A lone tryptophan, set on a helix among acidic and aliphatic side chains, marked the site on the target, a type II toxin-antitoxin system RelE/ParE family toxin from Shewanella. The binder was a 113-residue nanobody (VHH), numbered sequentially along its chain. Every structure and binding effect described here was predicted by computation, not measured.

Target sequence: MIDLNTVISDVAIWTLEDIESFYTPYIGADRAADLTESLLRDTVSAIEEDPERYRFSARLADKGVRLRERITPDGQFTAIYDFDGETIEVLLFMSTKQDIESLLHRYMIVK

Starting nanobody: QVQLQESGGGLVQPGGSLRLSCAASGTSIRGGILGWYRQAPGKERELVASIGISGRTKYAESVEGRFTISRDNVKNTLYLQMNSLKPEDTAMYYCRDDVRNSWGQGTQVTVSS

The predicted pose of the binder on its target:
Amino acid sequence: MIDLNTVISDVAIWTLEDIESFYTPYIGADRAADLTESLLRDTVSAIEEDPERYRFSARLADKGVRLRERITPDGQFTAIYDFDGETIEVLLFMSTKQDIESLLHRYMIVK
Amino acid sequence: QVQLQESGGGLVQPGGSLRLSCAASGTSIRGGILGWYRQAPGKERELVASIGISGRTKYAESVEGRFTISRDNVKNTLYLQMNSLKPEDTAMYYCRDDVRNSWGQGTQVTVSS
């Protein structure tokens, strides 16, 4: 079993909180919390199973940024992460309808 | 590697209080899904309390109103305040990071008259 280290960045947590806040008026606070907790748990589990399985983001590559993306099986959310061979760093979560470039600039990941 | 270390257990009289601590290293506990579990001799490990990403808490019915879970992101530490302790609360108490499936080694709580 490979001994992996997974770090959840502050930005990733903020984006999960944003997702939760967005859904709360539509599905209620309890279900919105369940959604984001399942999203985090499932994302980490999937990436740890094979950190190199998921492709680099083409949109970010156009900007010179090499970060991997995992789209959830239902297609509704994307996680952006980096893997250096030992450490997985989960950098942000987004709805697939969100502009990834705007999110990266807002959280000062890219200029 | 997340490492979790529990402390604060001990022997206490019924009606007494203890505060358990779970110090985390190797990553921040901010925004994690964290919990306290307990296991009495001859029984299966059970959830006592959990705290989620947004800080929402959940408690086992047997401890609700008596126990309070909290998290201090500055100290990177999870707490369980246990009040009004009963002999049936006697168990080994474990903290867990649910996202990374990591467990501490446990701290013993014994409530005995």

In the starting model, binder residues I33, I53 and V99 lay against a target helix spanning T36 to V44. Around them, binder R30, R56, K58 and D98 formed salt bridges with target D10, D30, D34 and R41, respectively. Each variant was made from, and compared with, the best design up to that point, termed the baseline.

Binding was modelled for K58N+R100Y, which neither helped nor hurt. In CDR2, N58 gave up the lysine's salt bridge with target D34. In CDR3, Y100 kept the arginine's hydrogen bond to the backbone of target T6, rested against that residue and also bonded to the I8 backbone. Gains along this target strand may have offset the lost charge pair. Neither mutation was retained.

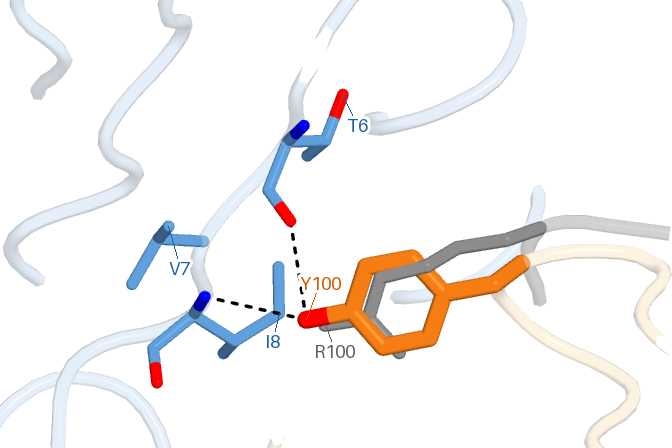
R100Y beside target T6, V7 and I8, with the old side chain in gray, the new one in orange and target residues in blue. These views use one predicted model apiece and draw its polar contacts as dashes; only those that persist from model to model count as bonds in the text.

G31W, in CDR1, was predicted to be detrimental to binding relative to the baseline. The glycine had only grazed target I13 and L40, and the tryptophan variant could not be placed reliably. The indole may have been too large for the space, although no dependable contacts were available to confirm this.

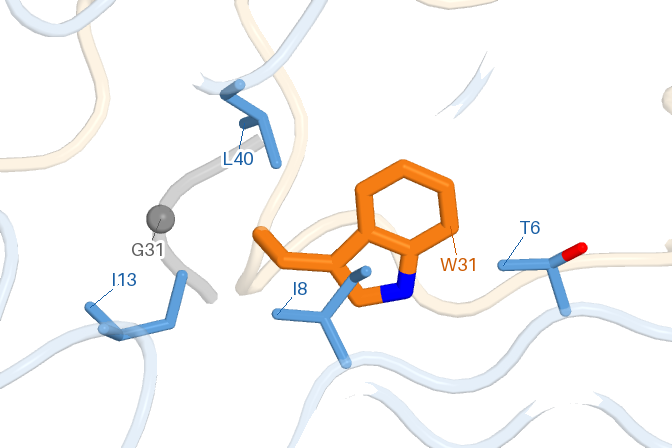
G31W with target T6, I8, I13 and L40.

Owing to I53A+D98N, the modelled complex weakened. I53 in CDR2 had rested on target T36, E37 and L40, while D98 in CDR3 had paired with target R41. The variant lacked both a branched hydrophobic side chain and a complementary charge, but it gave no trustworthy binding geometry, and the two effects could not be separated.

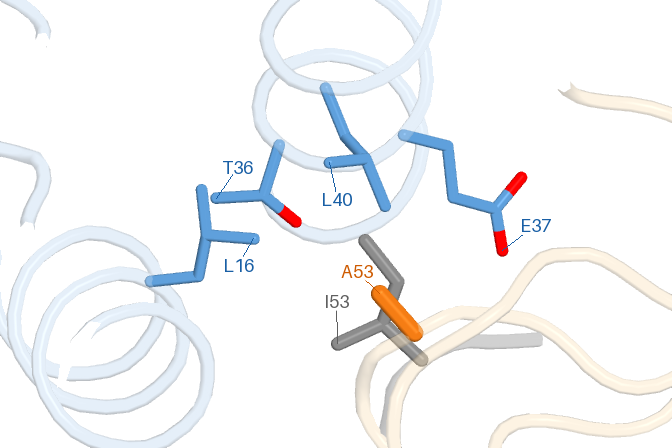
I53A with target L16, T36, E37 and L40.

G31N+R100M yielded a binder expected to grip the target more firmly, and it became the baseline. Unlike glycine, N31 hydrogen-bonded to target D10 and the I8 backbone while lying against I8 and I13. M100 exchanged the bond to the target T6 backbone for packing against T6 and I8, and binder R30 lost its salt bridge with D10. The compact amide's new bonds were a plausible source of the gain, though neither mutation was tested alone.

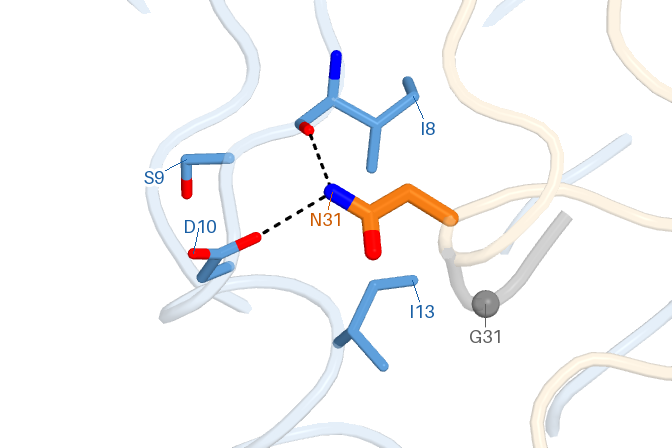
G31N with target I8, S9, D10 and I13.

With R56H+M100S in place, predicted binding fell. In the baseline, R56 of CDR2 formed salt bridges with an acidic cluster on the target, D30, D34 and E37. The shorter, largely neutral histidine touched target A29, D30 and A33 and hydrogen-bonded to D30, but replaced none of the charge pairs. S100 lost the methionine's hold on target T6 and I8. Either loss could have outweighed the extra packing gained by binder I33 and I53.

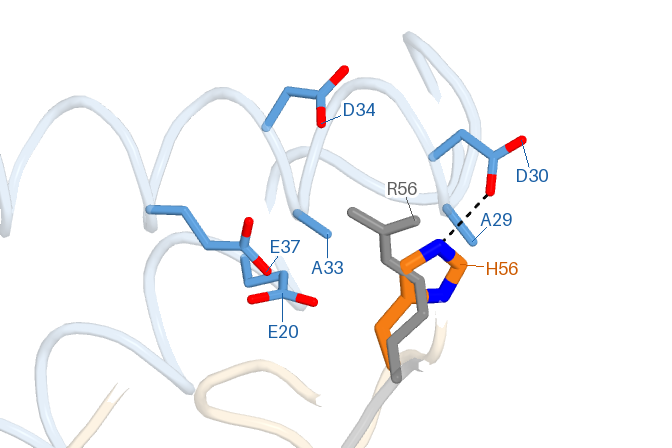
R56H with target A29, D30, A33, D34 and E37.

The computed consequence of S54F for complex formation was no appreciable difference. This CDR2 serine had hydrogen-bonded to target E20, whereas phenylalanine spread across I13, L16, E17 and E20 on the same helix. Meanwhile, binder N31 lost its hydrogen bonds to target I8 and D10 and its packing against I8. The ring's new contacts thus appeared to come at the asparagine's expense, and the baseline was unchanged.

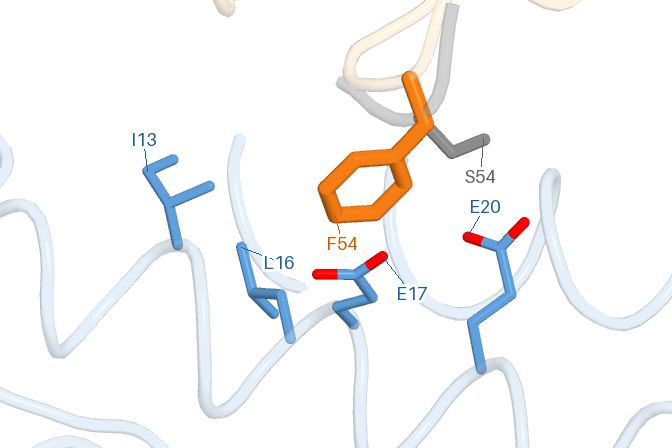
S54F with target I13, L16, E17 and E20.

I53A was evaluated alone and severely hurt predicted binding. The isoleucine had contacted target L16 in this baseline, while alanine touched I13 instead. Binder S54 lost its hydrogen bond to target E20, and a restored salt bridge between binder R30 and target D10 did not compensate. The result suggested that hydrophobic bulk at position 53 helped seat CDR2 against the target helices.

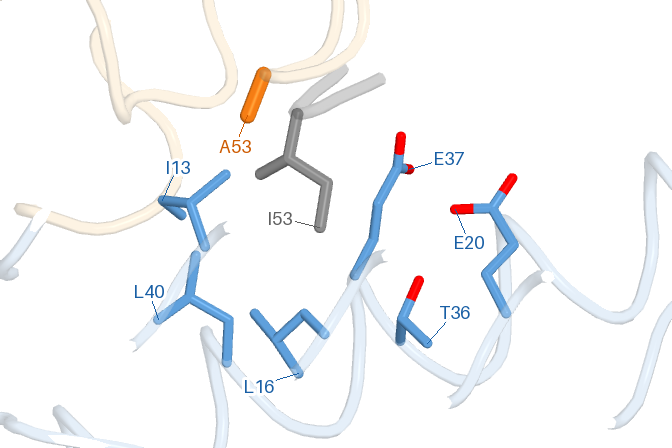
I53A with target I13, L16, E20, T36, E37 and L40.

Relative to the baseline, N31W+M100Y was predicted to be strongly detrimental. N31 had engaged target I8, D10 and I13, and M100 had covered T6 and I8, but no reliable arrangement emerged for their aromatic replacements. Because the earlier tryptophan at position 31 had also left the complex poorly defined, crowding there was a reasonable suspicion, although a contribution from the tyrosine could not be excluded.

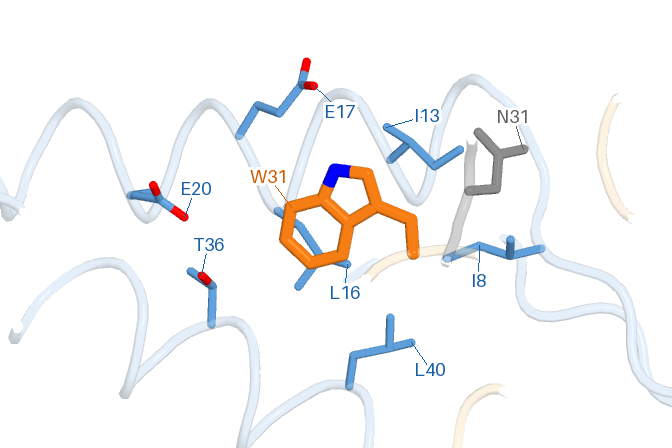
N31W with target I8, I13, L16, E17, E20, T36 and L40.

As a result of G26V+R30I, both in CDR1, the computed complex weakened. Position 26 made no lasting contact as either glycine or valine. R30 had merely brushed target W14, and I30 found no stable partner. Elsewhere, binder N31 and R56 lost packing against target I8 and A33, respectively, while binder I53 gained contact with T36. Contacts at the mutated positions did not explain the decline; an altered loop shape or less positive charge near an acidic surface might have contributed.

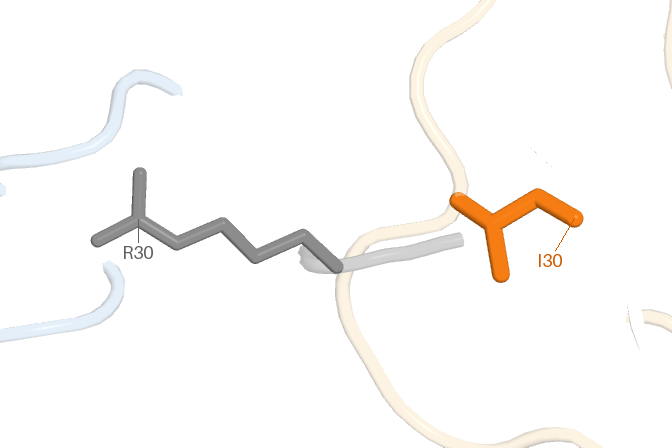
R30I, with the previous binder superposed on the new pose and no target residue near enough to be drawn.

N31G+I53A produced a binder expected to hold the target far less firmly. Glycine surrendered the hydrogen bonds to target I8 and D10, leaving only glancing contact with I13 and L40. A53 no longer reached target L16, although its backbone bonded to E37, and binder K58 lost its salt bridge with D34. Since I53A alone had already caused a large drop, the cost of the glycine remained unclear.

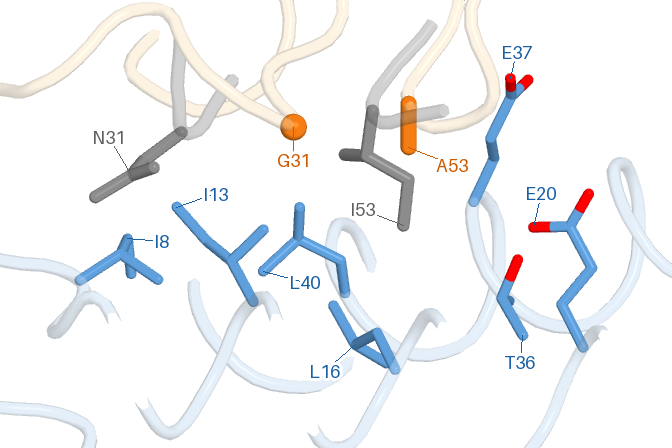
N31G+I53A with target I8, I13, L16, E37 and L40.

With N31R+K58N in place, modelled binding fell sharply. R31 preserved much of the asparagine's role, bonding to the target I8 backbone, touching I13 and forming a salt bridge with D10, but it no longer packed against I8. N58 lost the salt bridge with target D34, and binder R56 lost contact with A33. K58N had earlier been part of a neutral pair, so these changes did not readily account for the size of the fall.

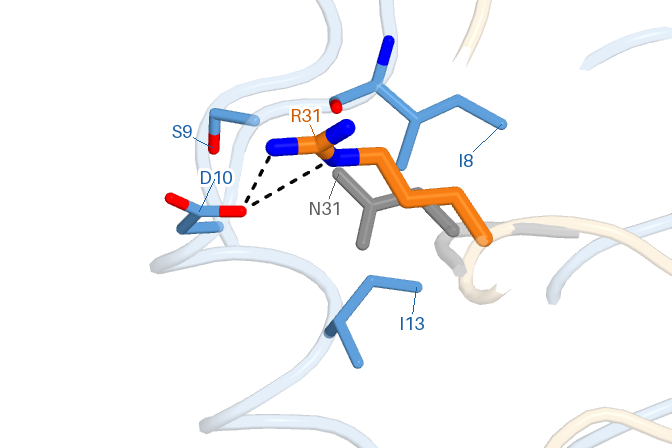
N31R with target I8, S9, D10 and I13.

For G32S+N101K, the predicted consequence for complex formation was a gain, and both mutations were carried forward. Position 32 in CDR1 had no persistent target contact before or after. In CDR3, K101 just reached target S45, where asparagine had had no partner. Binder R30 also regained its salt bridge with target D10. Direct contacts explained little; serine may have steadied CDR1, or lysine may have suited the site's net negative charge.

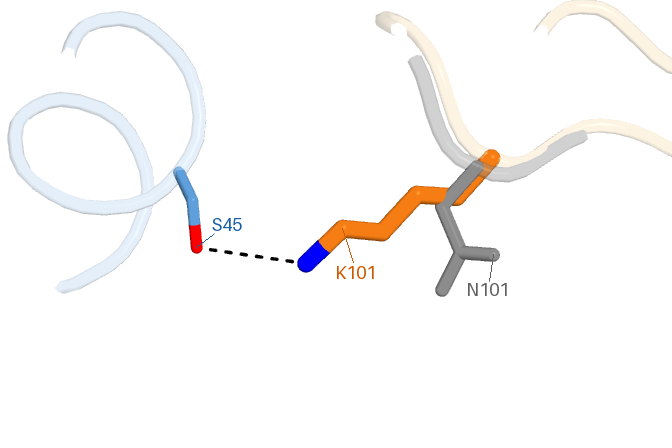
N101K with target S45.

Binding was computed for the reversion M100R, which helped and entered the baseline. Arginine gave up the methionine's packing against target T6 and I8 and restored the hydrogen bond to the T6 backbone. Binder T27 gained a hydrogen bond to target N5, binder I33 reached L40, and binder I53 shifted from L16 to I13. The exposed strand backbone apparently favored a long hydrogen-bond donor over a nonpolar chain. This also hinted that G31N had driven the earlier gain from G31N+R100M.

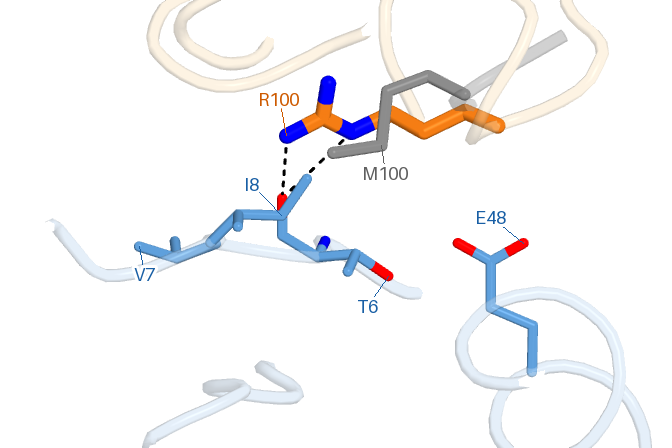
M100R with target T6, V7, I8 and E48.

R30I+N31D was expected to be highly detrimental compared with the baseline. I30 could not maintain the salt bridge with target D10, and D31 kept contact with I13 but lost the hydrogen bonds to I8 and D10. Binder I53 also disengaged from target E37. An aspartate side chain lacks the amide's donor group, and together the mutations replaced a positive charge near target D10 with a negative one, probably turning attraction into repulsion.

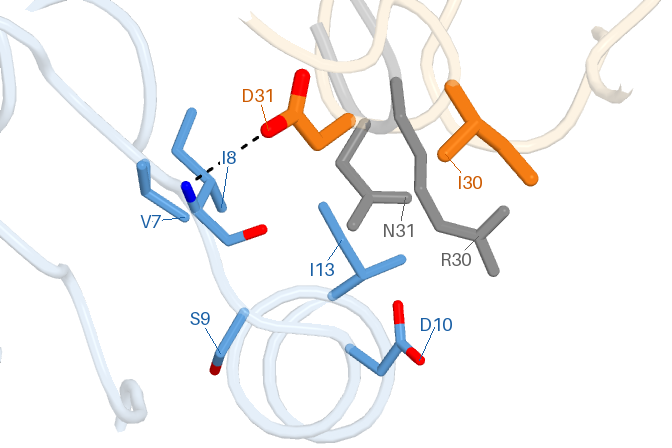
R30I+N31D with target V7, I8, S9, D10 and I13.

Owing to S54A+R100Y, the predicted complex weakened. S54, which in this baseline hydrogen-bonded to target E17, became an alanine that only leaned against it. Y100 retained the bond to the target T6 backbone and added packing there. However, binder I33 lost contact with target R41, and binder I53 and K101 lost hydrogen bonds to E37 and S45. These scattered losses suggested poorer seating on that helix, which could not be assigned to either mutation.

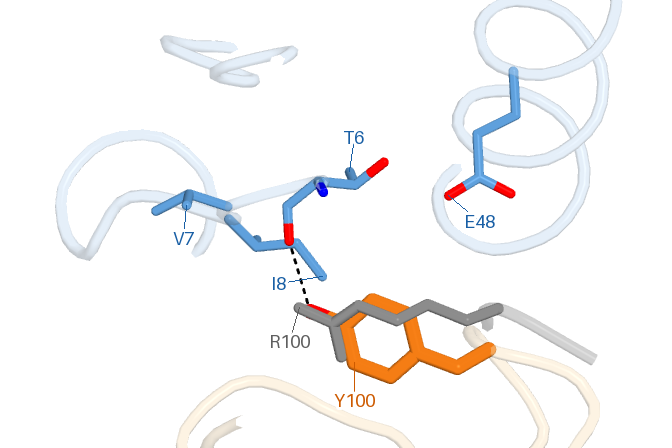
R100Y with target T6, V7, I8 and E48.

T27A+R100S gave a binder modelled to grip less firmly than the baseline. A27 in CDR1 lost the hydrogen bond to target N5, and S100 was apparently too short to reach the T6 backbone. Both mutations therefore removed links to the target's N-terminal strand. New salt bridges from binder K58 and D98 to target E37 and R41 did not make up the difference.

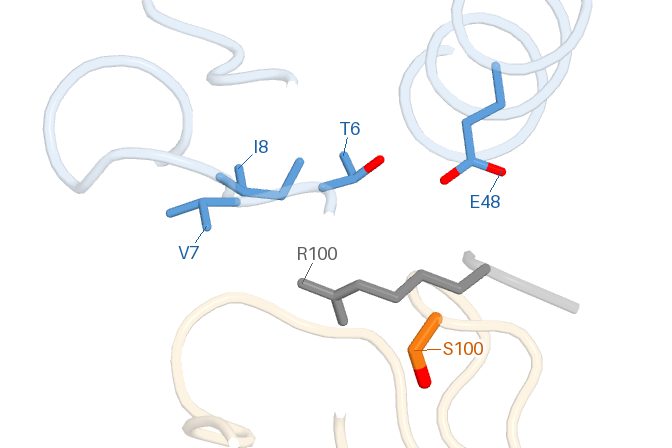
R100S with target T6, V7, I8 and E48.

With G26K+I33R in CDR1, computed binding declined. K26 formed a salt bridge with target D3, where glycine had only skimmed N5. I33 had lain across target E37, L40 and R41; its replacement paired with E37 but brought a positive charge close to R41. Binder I53 also lost contact with L40. Repulsion and reduced hydrophobic cover of target L40 plausibly outweighed the new salt bridges.

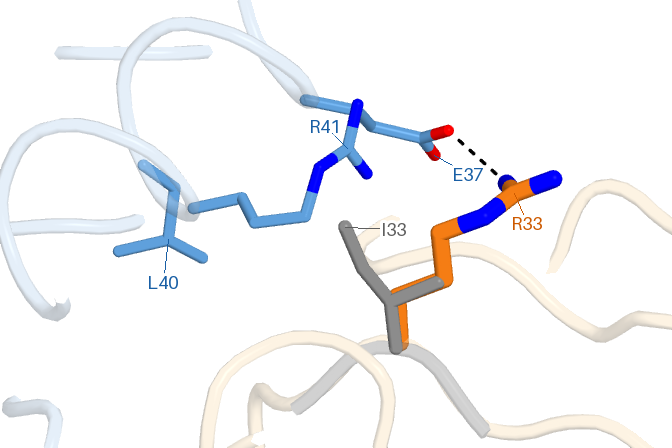
I33R with target E37, L40 and R41.

The modelled consequence of N31G+S54F was a gain in complex formation, and the pair was retained. F54 traded the hydrogen bond to target E17 for broad contact with I13, L16, E17 and E20. G31 relinquished the asparagine's hydrogen bonds and lightly touched target I8, I13 and L40. Binder R30 gained packing against I13 and binder R56 bonded to the D30 backbone, although T27, I33 and I53 of the binder each lost some contact. S54F had been neutral alongside N31, so glycine may have let the ring settle more favorably, but the baseline had also changed at positions 32, 100 and 101.

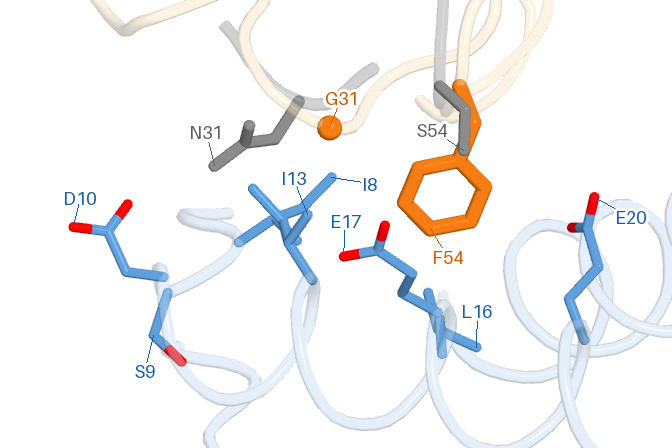
N31G+S54F with target I8, D10, I13, L16, E17 and E20.

This variant was the best overall, with a confidently modelled interface and far better predicted binding than the starting nanobody. Because positions 31 and 100 had reverted, its net mutations were G32S+S54F+N101K.

Final nanobody: QVQLQESGGGLVQPGGSLRLSCAASGTSIRGSILGWYRQAPGKERELVASIGIFGRTKYAESVEGRFTISRDNVKNTLYLQMNSLKPEDTAMYYCRDDVRKSWGQGTQVTVSS

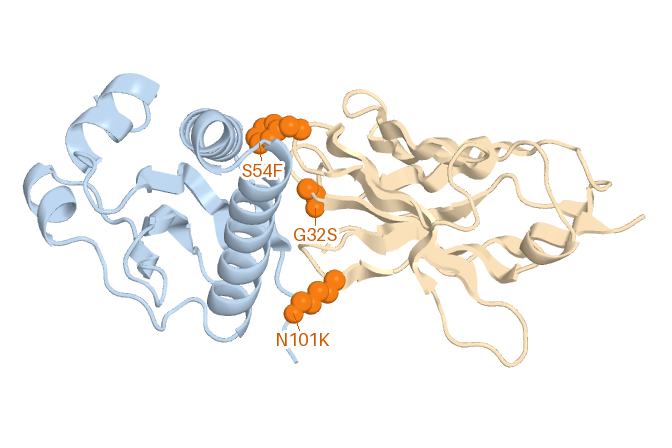
The whole final complex, with the target in pale blue, the binder in pale orange and side chains differing from the start as orange spheres.

Taken together, the predictions favored a hydrophobic center bordered by positive charge. Aliphatic side chains at binder positions 33, 53 and 99 covered the target helix around E37, L40 and V44, and phenylalanine at 54 covered the helix from I13 to E20. Binder R30, R56 and K58 supplied basic partners for target D10 and the D30, D34 and E37 cluster. Arginine at 100 bonded to the target T6 backbone, as did framework residue Q1, while lysine at 101 reached target S45. Position 31 was best kept small, as asparagine alongside S54 or glycine alongside F54.

The predictions most clearly disfavored alanine at binder position 53 and tryptophan at 31, each of which was tested alone. On the less direct evidence of paired mutations, they also argued against a charged residue at 31, arginine at 33 beside target R41, serine at 100, and removal of the arginines at 30 and 56.